Researcher: How does a small protein grip a surface that mixes acidic helices with loops bearing aromatic rings and prolines? That is the problem posed by this site on a probable nicotinate-nucleotide adenylyltransferase from Thermodesulfobacteriaceae.

The target is: MDKSELKKFGILGGTFDPPHLAHLRIAEEVRENWELDKVFFIPAGIPPHKKEGSFSSFEDRLQMVKLAIEGNPYFEVLDIERVIIPSYTLKTLQRLKEIYPESEKYLIIGWDSFCEFETWWNYEEFLDYTNIIVVPRGIKDWDSALGYFHNKIRELWKDNDKALKKVFFGKTTLFDISSTLIRKLVSQKRSIRYLVPEKVYWYIKEKGLYR

The starting binder, our 94-residue current lead, is: MSLEEALEEAAEIKEKDLRTAEDFKIVKRIFRELSDEELAEAFELYAREYRETDDPREARFFRRFMRAIFQVWVKRHGEPFPDVKEEYEEIFAE

Backbone model:
Amino acid sequence: MDKSELKKFGILGGTFDPPHLAHLRIAEEVRENWELDKVFFIPAGIPPHKKEGSFSSFEDRLQMVKLAIEGNPYFEVLDIERVIIPSYTLKTLQRLKEIYPESEKYLIIGWDSFCEFETWWNYEEFLDYTNIIVVPRGIKDWDSALGYFHNKIRELWKDNDKALKKVFFGKTTLFDISSTLIRKLVSQKRSIRYLVPEKVYWYIKEKGLYR
Amino acid sequence: MSLEEALEEAAEIKEKDLRTAEDFKIVKRIFRELSDEELAEAFELYAREYRETDDPREARFFRRFMRAIFQVWVKRHGEPFPDVKEEYEEIFAE
């Protein structure tokens, strides 16, 4: 029932190692600006044999996302990338089409990912499954970025008219926060308060993650 | 095409900073000429270079080359490298 009533939803993939306030701000602004019914956070499946103590398990990342989005009725975490193989976003989109065949889907990706989108598995087929919202990060010159954005769309998809209607430049509030910065600060015994939600902060401390 | 020639051609693409979608198709074409053993060898070379470089631009190209090799392998065999699947899957997280 609620699957058939979900008309528009966002898809925010990532490692979420850990999730942080920039993830949440982007998701909320995209939800609001595109009038989405939901934003699904989809933690990537990463091999379990990581040797560094600076990375967390899939179960920890899944739990941290649950804690990070708690209390927001528009956010939900999906654990559909748990399988340990290279994460092909297109396969995730195909599964979501099976589950939500009638919904408009909006894949949310960062600027760096967009600039390298040709390296994604079967990238040309993405627009058959989803719209794409490209959120700026690290942009210094907006006019040049917008020009590059349009040229990249034409480069990636031969049906330019379709692509220009399905790929959006999603200007959002930019927080200069990354999971890499957070992991580095923890390893240096420095505070990460106000870079992550409070419940995620306590989870990291209690579990001893990233030390 | 030999492994050495493929590595030289890929190095030219990196040196010229060629990063378009068309350039990526060229990279895949280069590696498509290699045997399975040569693909695995090239992948391990780039994985080492990726871990060793401090230059973000070089790291980006080494990651692009590993992704290209991986996609060539998957297209050829329908499955990831057995060993790569276990060690380097996070490099391919999208």

Modeller: Every structure and binding effect here is inferred by computation, not observed.

Researcher: In the first round, do the binder mutations F24R, E89R and E90D weaken binding?

Modeller: Yes, the prediction is much weaker, with no reliable bound arrangement. F24, on the binder's second helix, rests against target E118 and T119. Loop residue E89 meets target P47 and I85, while E90 grazes I46. Losing the ring may cost packing, but the mutations aren't separated.

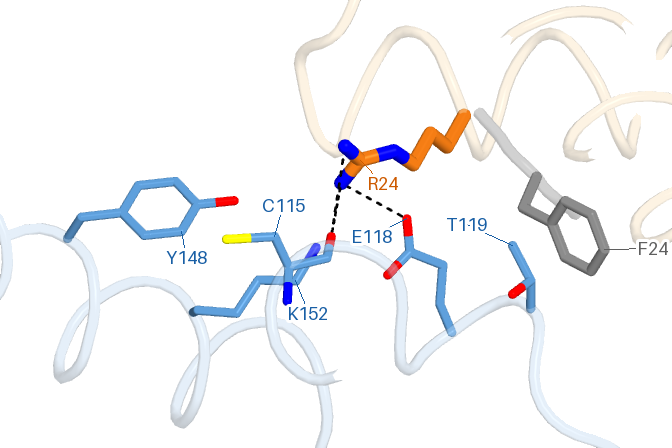
Binder F24R near target E118 and T119, with the old side chain gray, the new orange and target residues blue. In every panel, a dashed line is a polar contact in that particular model; only those that persist from model to model count as bonds in the text.

Researcher: Do A21I, R64Q and F70Y reduce affinity?

Modeller: Yes, predicted affinity drops sharply, and docking becomes uncertain. A21 nestles against target E118 and E155, where isoleucine may be too bulky. On the fourth helix, glutamine gives up R64's charge pairing with target E116 and E118, and F70 gains a hydroxyl beside target P86 and Y88.

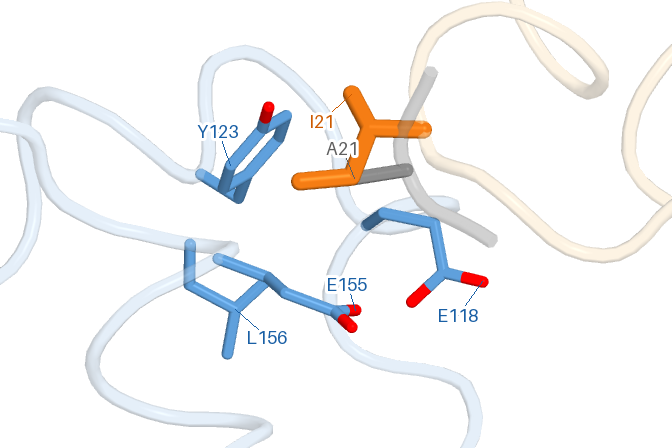
Binder A21I near target E118 and E155.

Researcher: What is the expected effect of T20H, A21E and F70Y?

Modeller: They are expected to diminish binding greatly, leaving no dependable complex. Loop residue T20 and its neighbour A21 both touch target E155. A21E puts an acid among acids, so repulsion is plausible, though either companion could contribute.

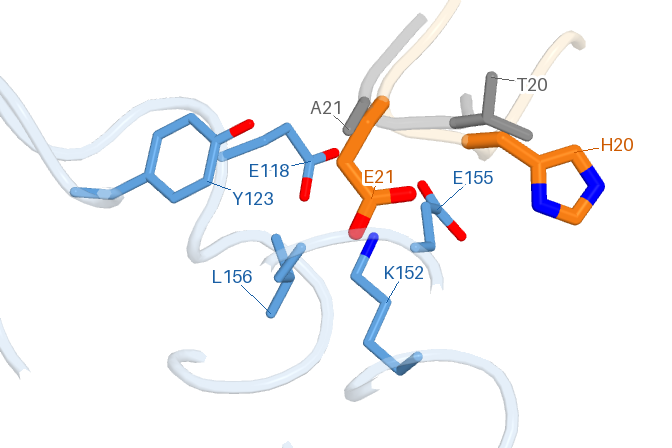
Binder A21E and T20H, overlaid on the earlier pose, near target E118 and E155.

Researcher: Do T20R and K85Y give better affinity than the current lead?

Modeller: No, far poorer in the model. R20 only skims target E118 and E155, and loop position 85 makes no lasting contact either way. Contacts appear elsewhere, including a salt bridge from binder R63 to target E116, so the interface doesn't readily explain the drop.

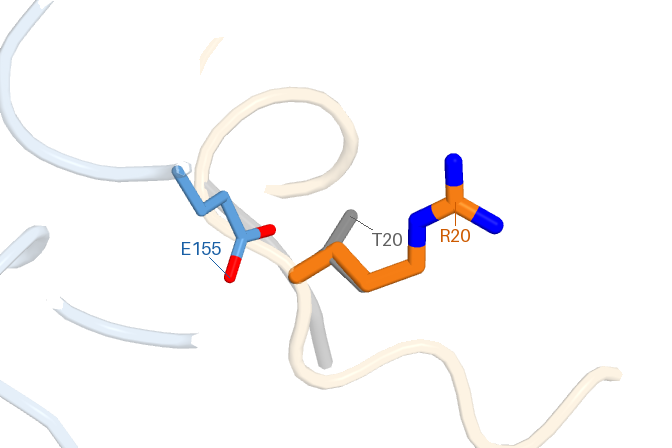
Binder T20R beside target E155.

Researcher: Suppose we introduce F24M, R64P and E89R. What happens?

Modeller: Binding would probably weaken greatly, and no convincing pose emerges. Methionine replaces the ring against target T119, and position 89 reverses charge. Proline removes R64's salt bridges and could disrupt the fourth helix.

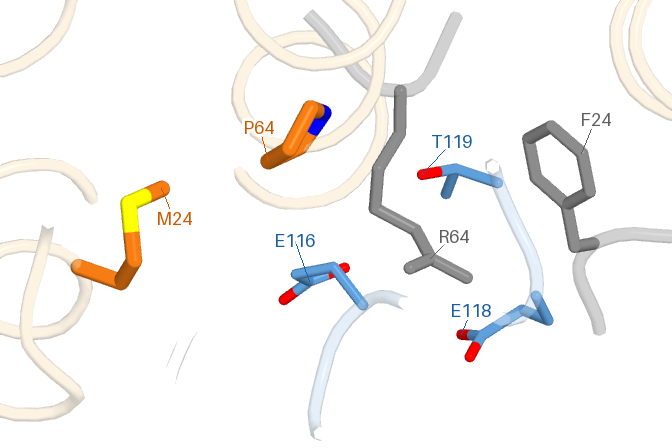
Binder R64P and F24M near target E116, E118 and T119.

Researcher: Do Q71R and E90Q weaken binding?

Modeller: Yes, severely in the prediction, which cannot place the binder reliably. Q71, on the fourth helix, hydrogen-bonds to target T119's backbone and lies against W121. Arginine may fit that spot poorly, though E90 also changes.

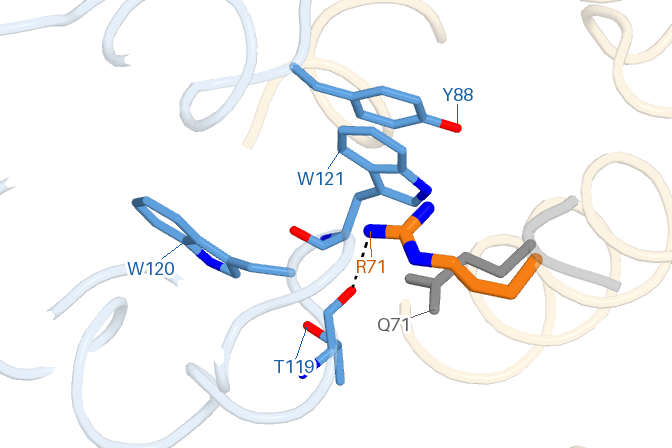
Binder Q71R near target T119 and W121.

Researcher: Do F24S and F92T reduce affinity?

Modeller: Yes, computed affinity falls steeply, with no settled pose. Serine offers little of F24's surface to target E118 and T119, and loop residue F92 had brushed target P86 and S87. Lost aromatic packing is a reasonable guess.

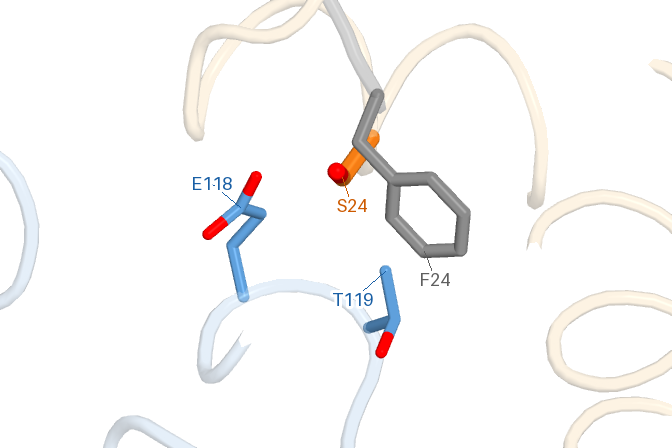
Binder F24S near target E118 and T119.

Researcher: What should we expect from T20I, R60K and Q71K?

Modeller: Greatly diminished binding is expected, without a trustworthy complex. Isoleucine removes a hydroxyl beside target E155. Lysine keeps the charge that fourth-helix R60 pairs with target E116, but shortens its reach, and Q71 loses its amide. Any of these could matter.

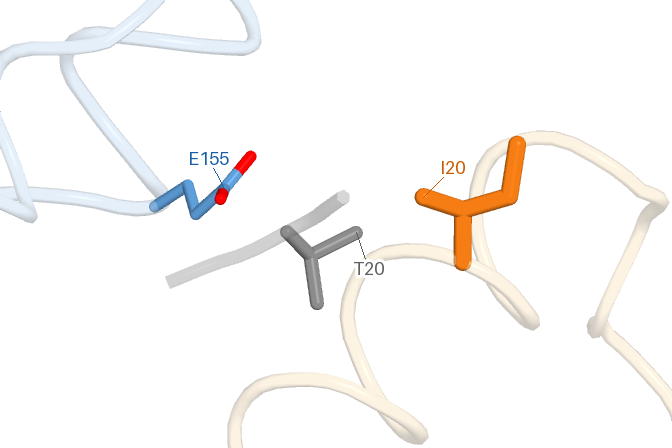
Binder T20I, overlaid on the earlier pose, beside target E155.

Researcher: Do K75I and E94R improve on the current lead's affinity?

Modeller: No, predicted affinity is far poorer, and the binder shifts. Terminal E94 hydrogen-bonds to target T89's side chain and the backbones of T89 and W121, whereas arginine keeps only the packing on W120. Position 75 loses its faint touch on W121. Those lost hydrogen bonds may have anchored the tail.

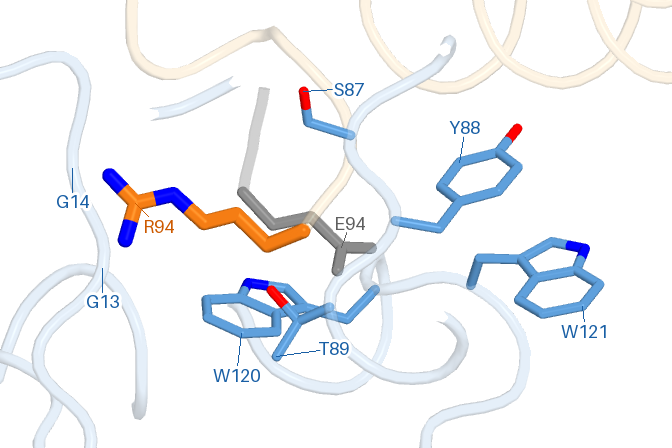
Binder E94R near target T89, W120 and W121.

Researcher: Suppose we make R64Q and Q71P?

Modeller: Binding would probably be much weaker, and the placement is unreliable. The pair removes both the charge facing target E116 and E118 and the amide reaching T119's backbone. Proline may also distort the helix.

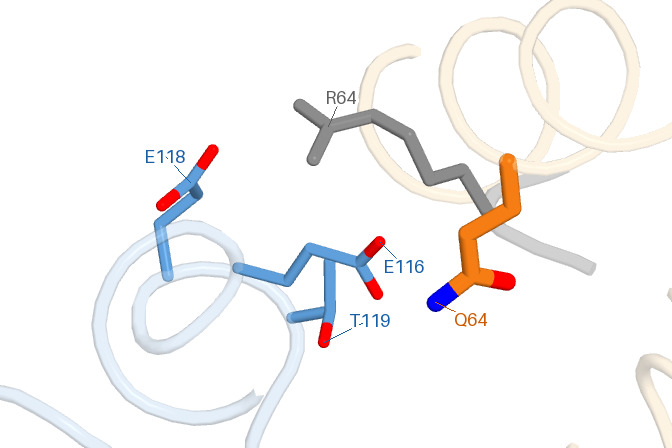
Binder R64Q near target E116, E118 and T119.

Researcher: Do Q71E and E89R weaken binding?

Modeller: Yes, heavily by prediction, with no credible pose. Glutamate matches glutamine's size but lacks its hydrogen-bond donor, which may matter at target T119's backbone. The charge reversal near target P47 and I85 isn't tested alone.

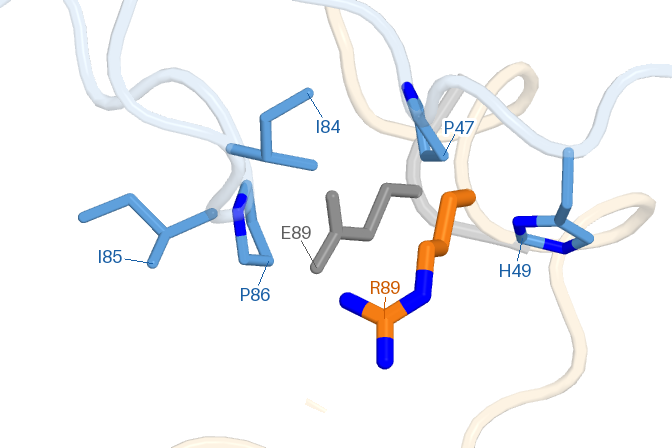
Binder E89R, overlaid on the earlier pose, near target P47 and I85.

Researcher: Do A21N, V74L and E86N reduce affinity?

Modeller: Yes, modelled affinity decreases greatly, and the pose is unresolved. Asparagine may crowd A21's spot by target E118 and E155. Leucine enlarges fourth-helix V74 against target W121, while loop residue E86 had only glanced off target P47 and H49.

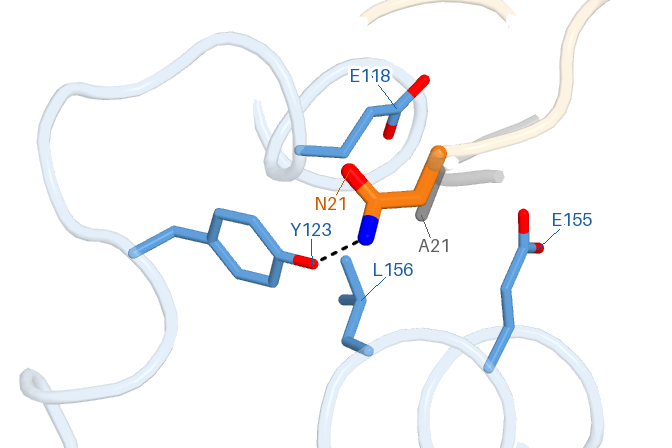
Binder A21N near target E118 and E155.

Researcher: What is the expected effect of K25R, A59K and V74Y?

Modeller: They are expected to enhance binding, and all three enter the current lead. Valine touched only target W121. Tyrosine also reaches P86, Y88 and K91 and hydrogen-bonds to K91, though binder F70 loses its hold on P86 and Y88. On the second helix, position 25 gains a hydrogen bond to target Y123, while 59 still has no steady partner. R25 and Y74 are the likely contributors.

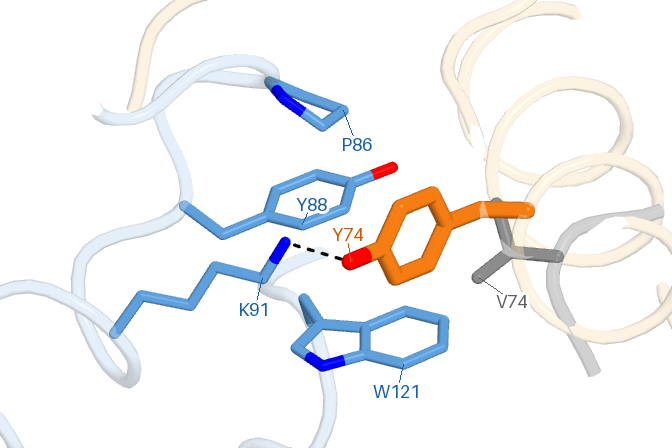
Binder V74Y among target P86, Y88, K91 and W121.

Researcher: Do Q71N and E89A give better affinity than this new lead?

Modeller: No, poorer predicted affinity. Asparagine keeps the contacts with target T119 and W121, and alanine trims an already marginal contact. Elsewhere, binder R60 loses packing on target E116 and Y74 leaves P86, but other contacts form, so the cause is unclear.

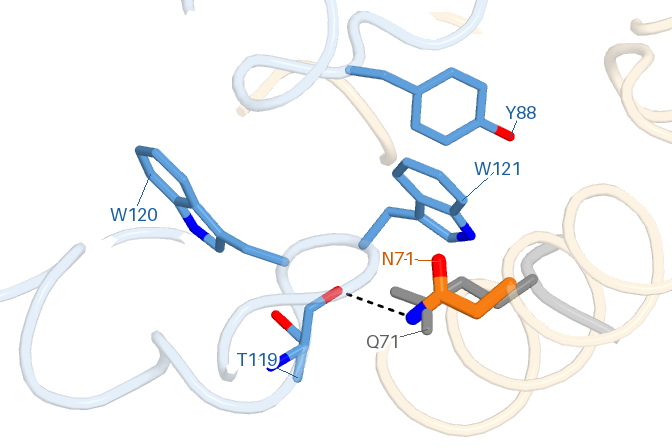
Binder Q71N near target T119 and W121.

Researcher: Suppose we introduce Y74E, F92Y and E94M?

Modeller: Binding would probably weaken. E74 forms a salt bridge with target K91 and still meets Y88, but loses P86 and W121. Y92 loses target P47. Both Y92 and M94 make backbone hydrogen bonds to target S87, but E94's bonds to T89 and W121 vanish. The new links apparently don't repay the losses.

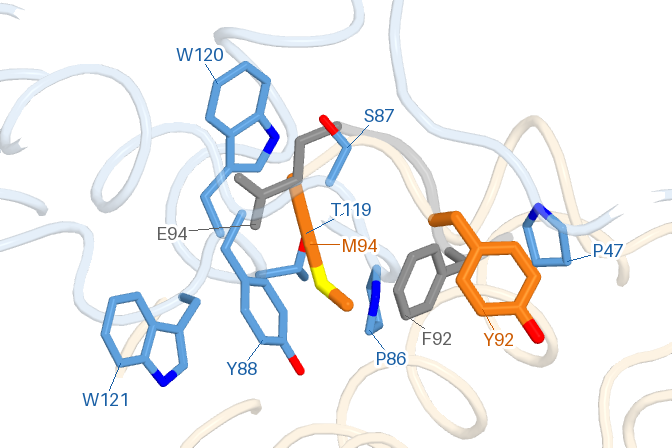
Binder E94M and F92Y near target P86, S87, Y88 and W120.

Researcher: Do K75D and E89R weaken binding?

Modeller: No, they are predicted to strengthen it, and both are kept. Where K75 leaned on target W121, aspartate hydrogen-bonds to it. E89 only skirted target I46, P47 and K50, whereas arginine lies against T15 and forms a salt bridge with D17. Binder R25 also gains a salt bridge to target E124. E89R appeared in three losing rounds, so its companions or the surrounding design probably matter.

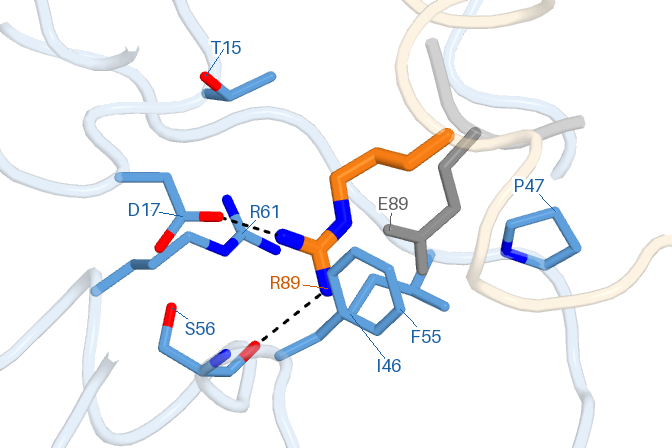
Binder E89R near target T15 and D17.

Researcher: Which design is best overall?

Modeller: The one carrying K25R, A59K, V74Y, K75D and E89R, predicted to bind far better than the start, with a confidently modelled interface.

Its sequence is: MSLEEALEEAAEIKEKDLRTAEDFRIVKRIFRELSDEELAEAFELYAREYRETDDPREKRFFRRFMRAIFQVWYDRHGEPFPDVKEEYREIFAE

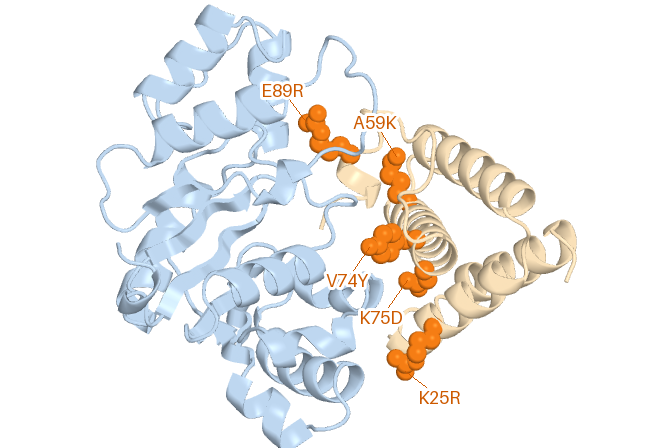
The final complex, with the target pale blue, the binder pale orange and changed side chains as orange spheres.

Researcher: What does this target want from a binder?

Modeller: The predictions favor arginines facing its acids: binder R60 and R64 at target E116 and E118, R25 at E124, and R89 at D17. Along the target's helices, they favor small T20 and A21 by E155, F24's ring against E118 and T119, and hydrogen bonds from R67 and Q71 to T119. The target's aromatic loops suit Y74's broad ring and hydroxyl, binder P80 against P86, D75 bonding to W121, and E94 bonding to T89 and W121.

The predictions disfavor larger residues at 20 and 21, prolines in the fourth helix, and replacing F24, R64, Q71 or E94. Every round changes several residues together, so these preferences remain inferences.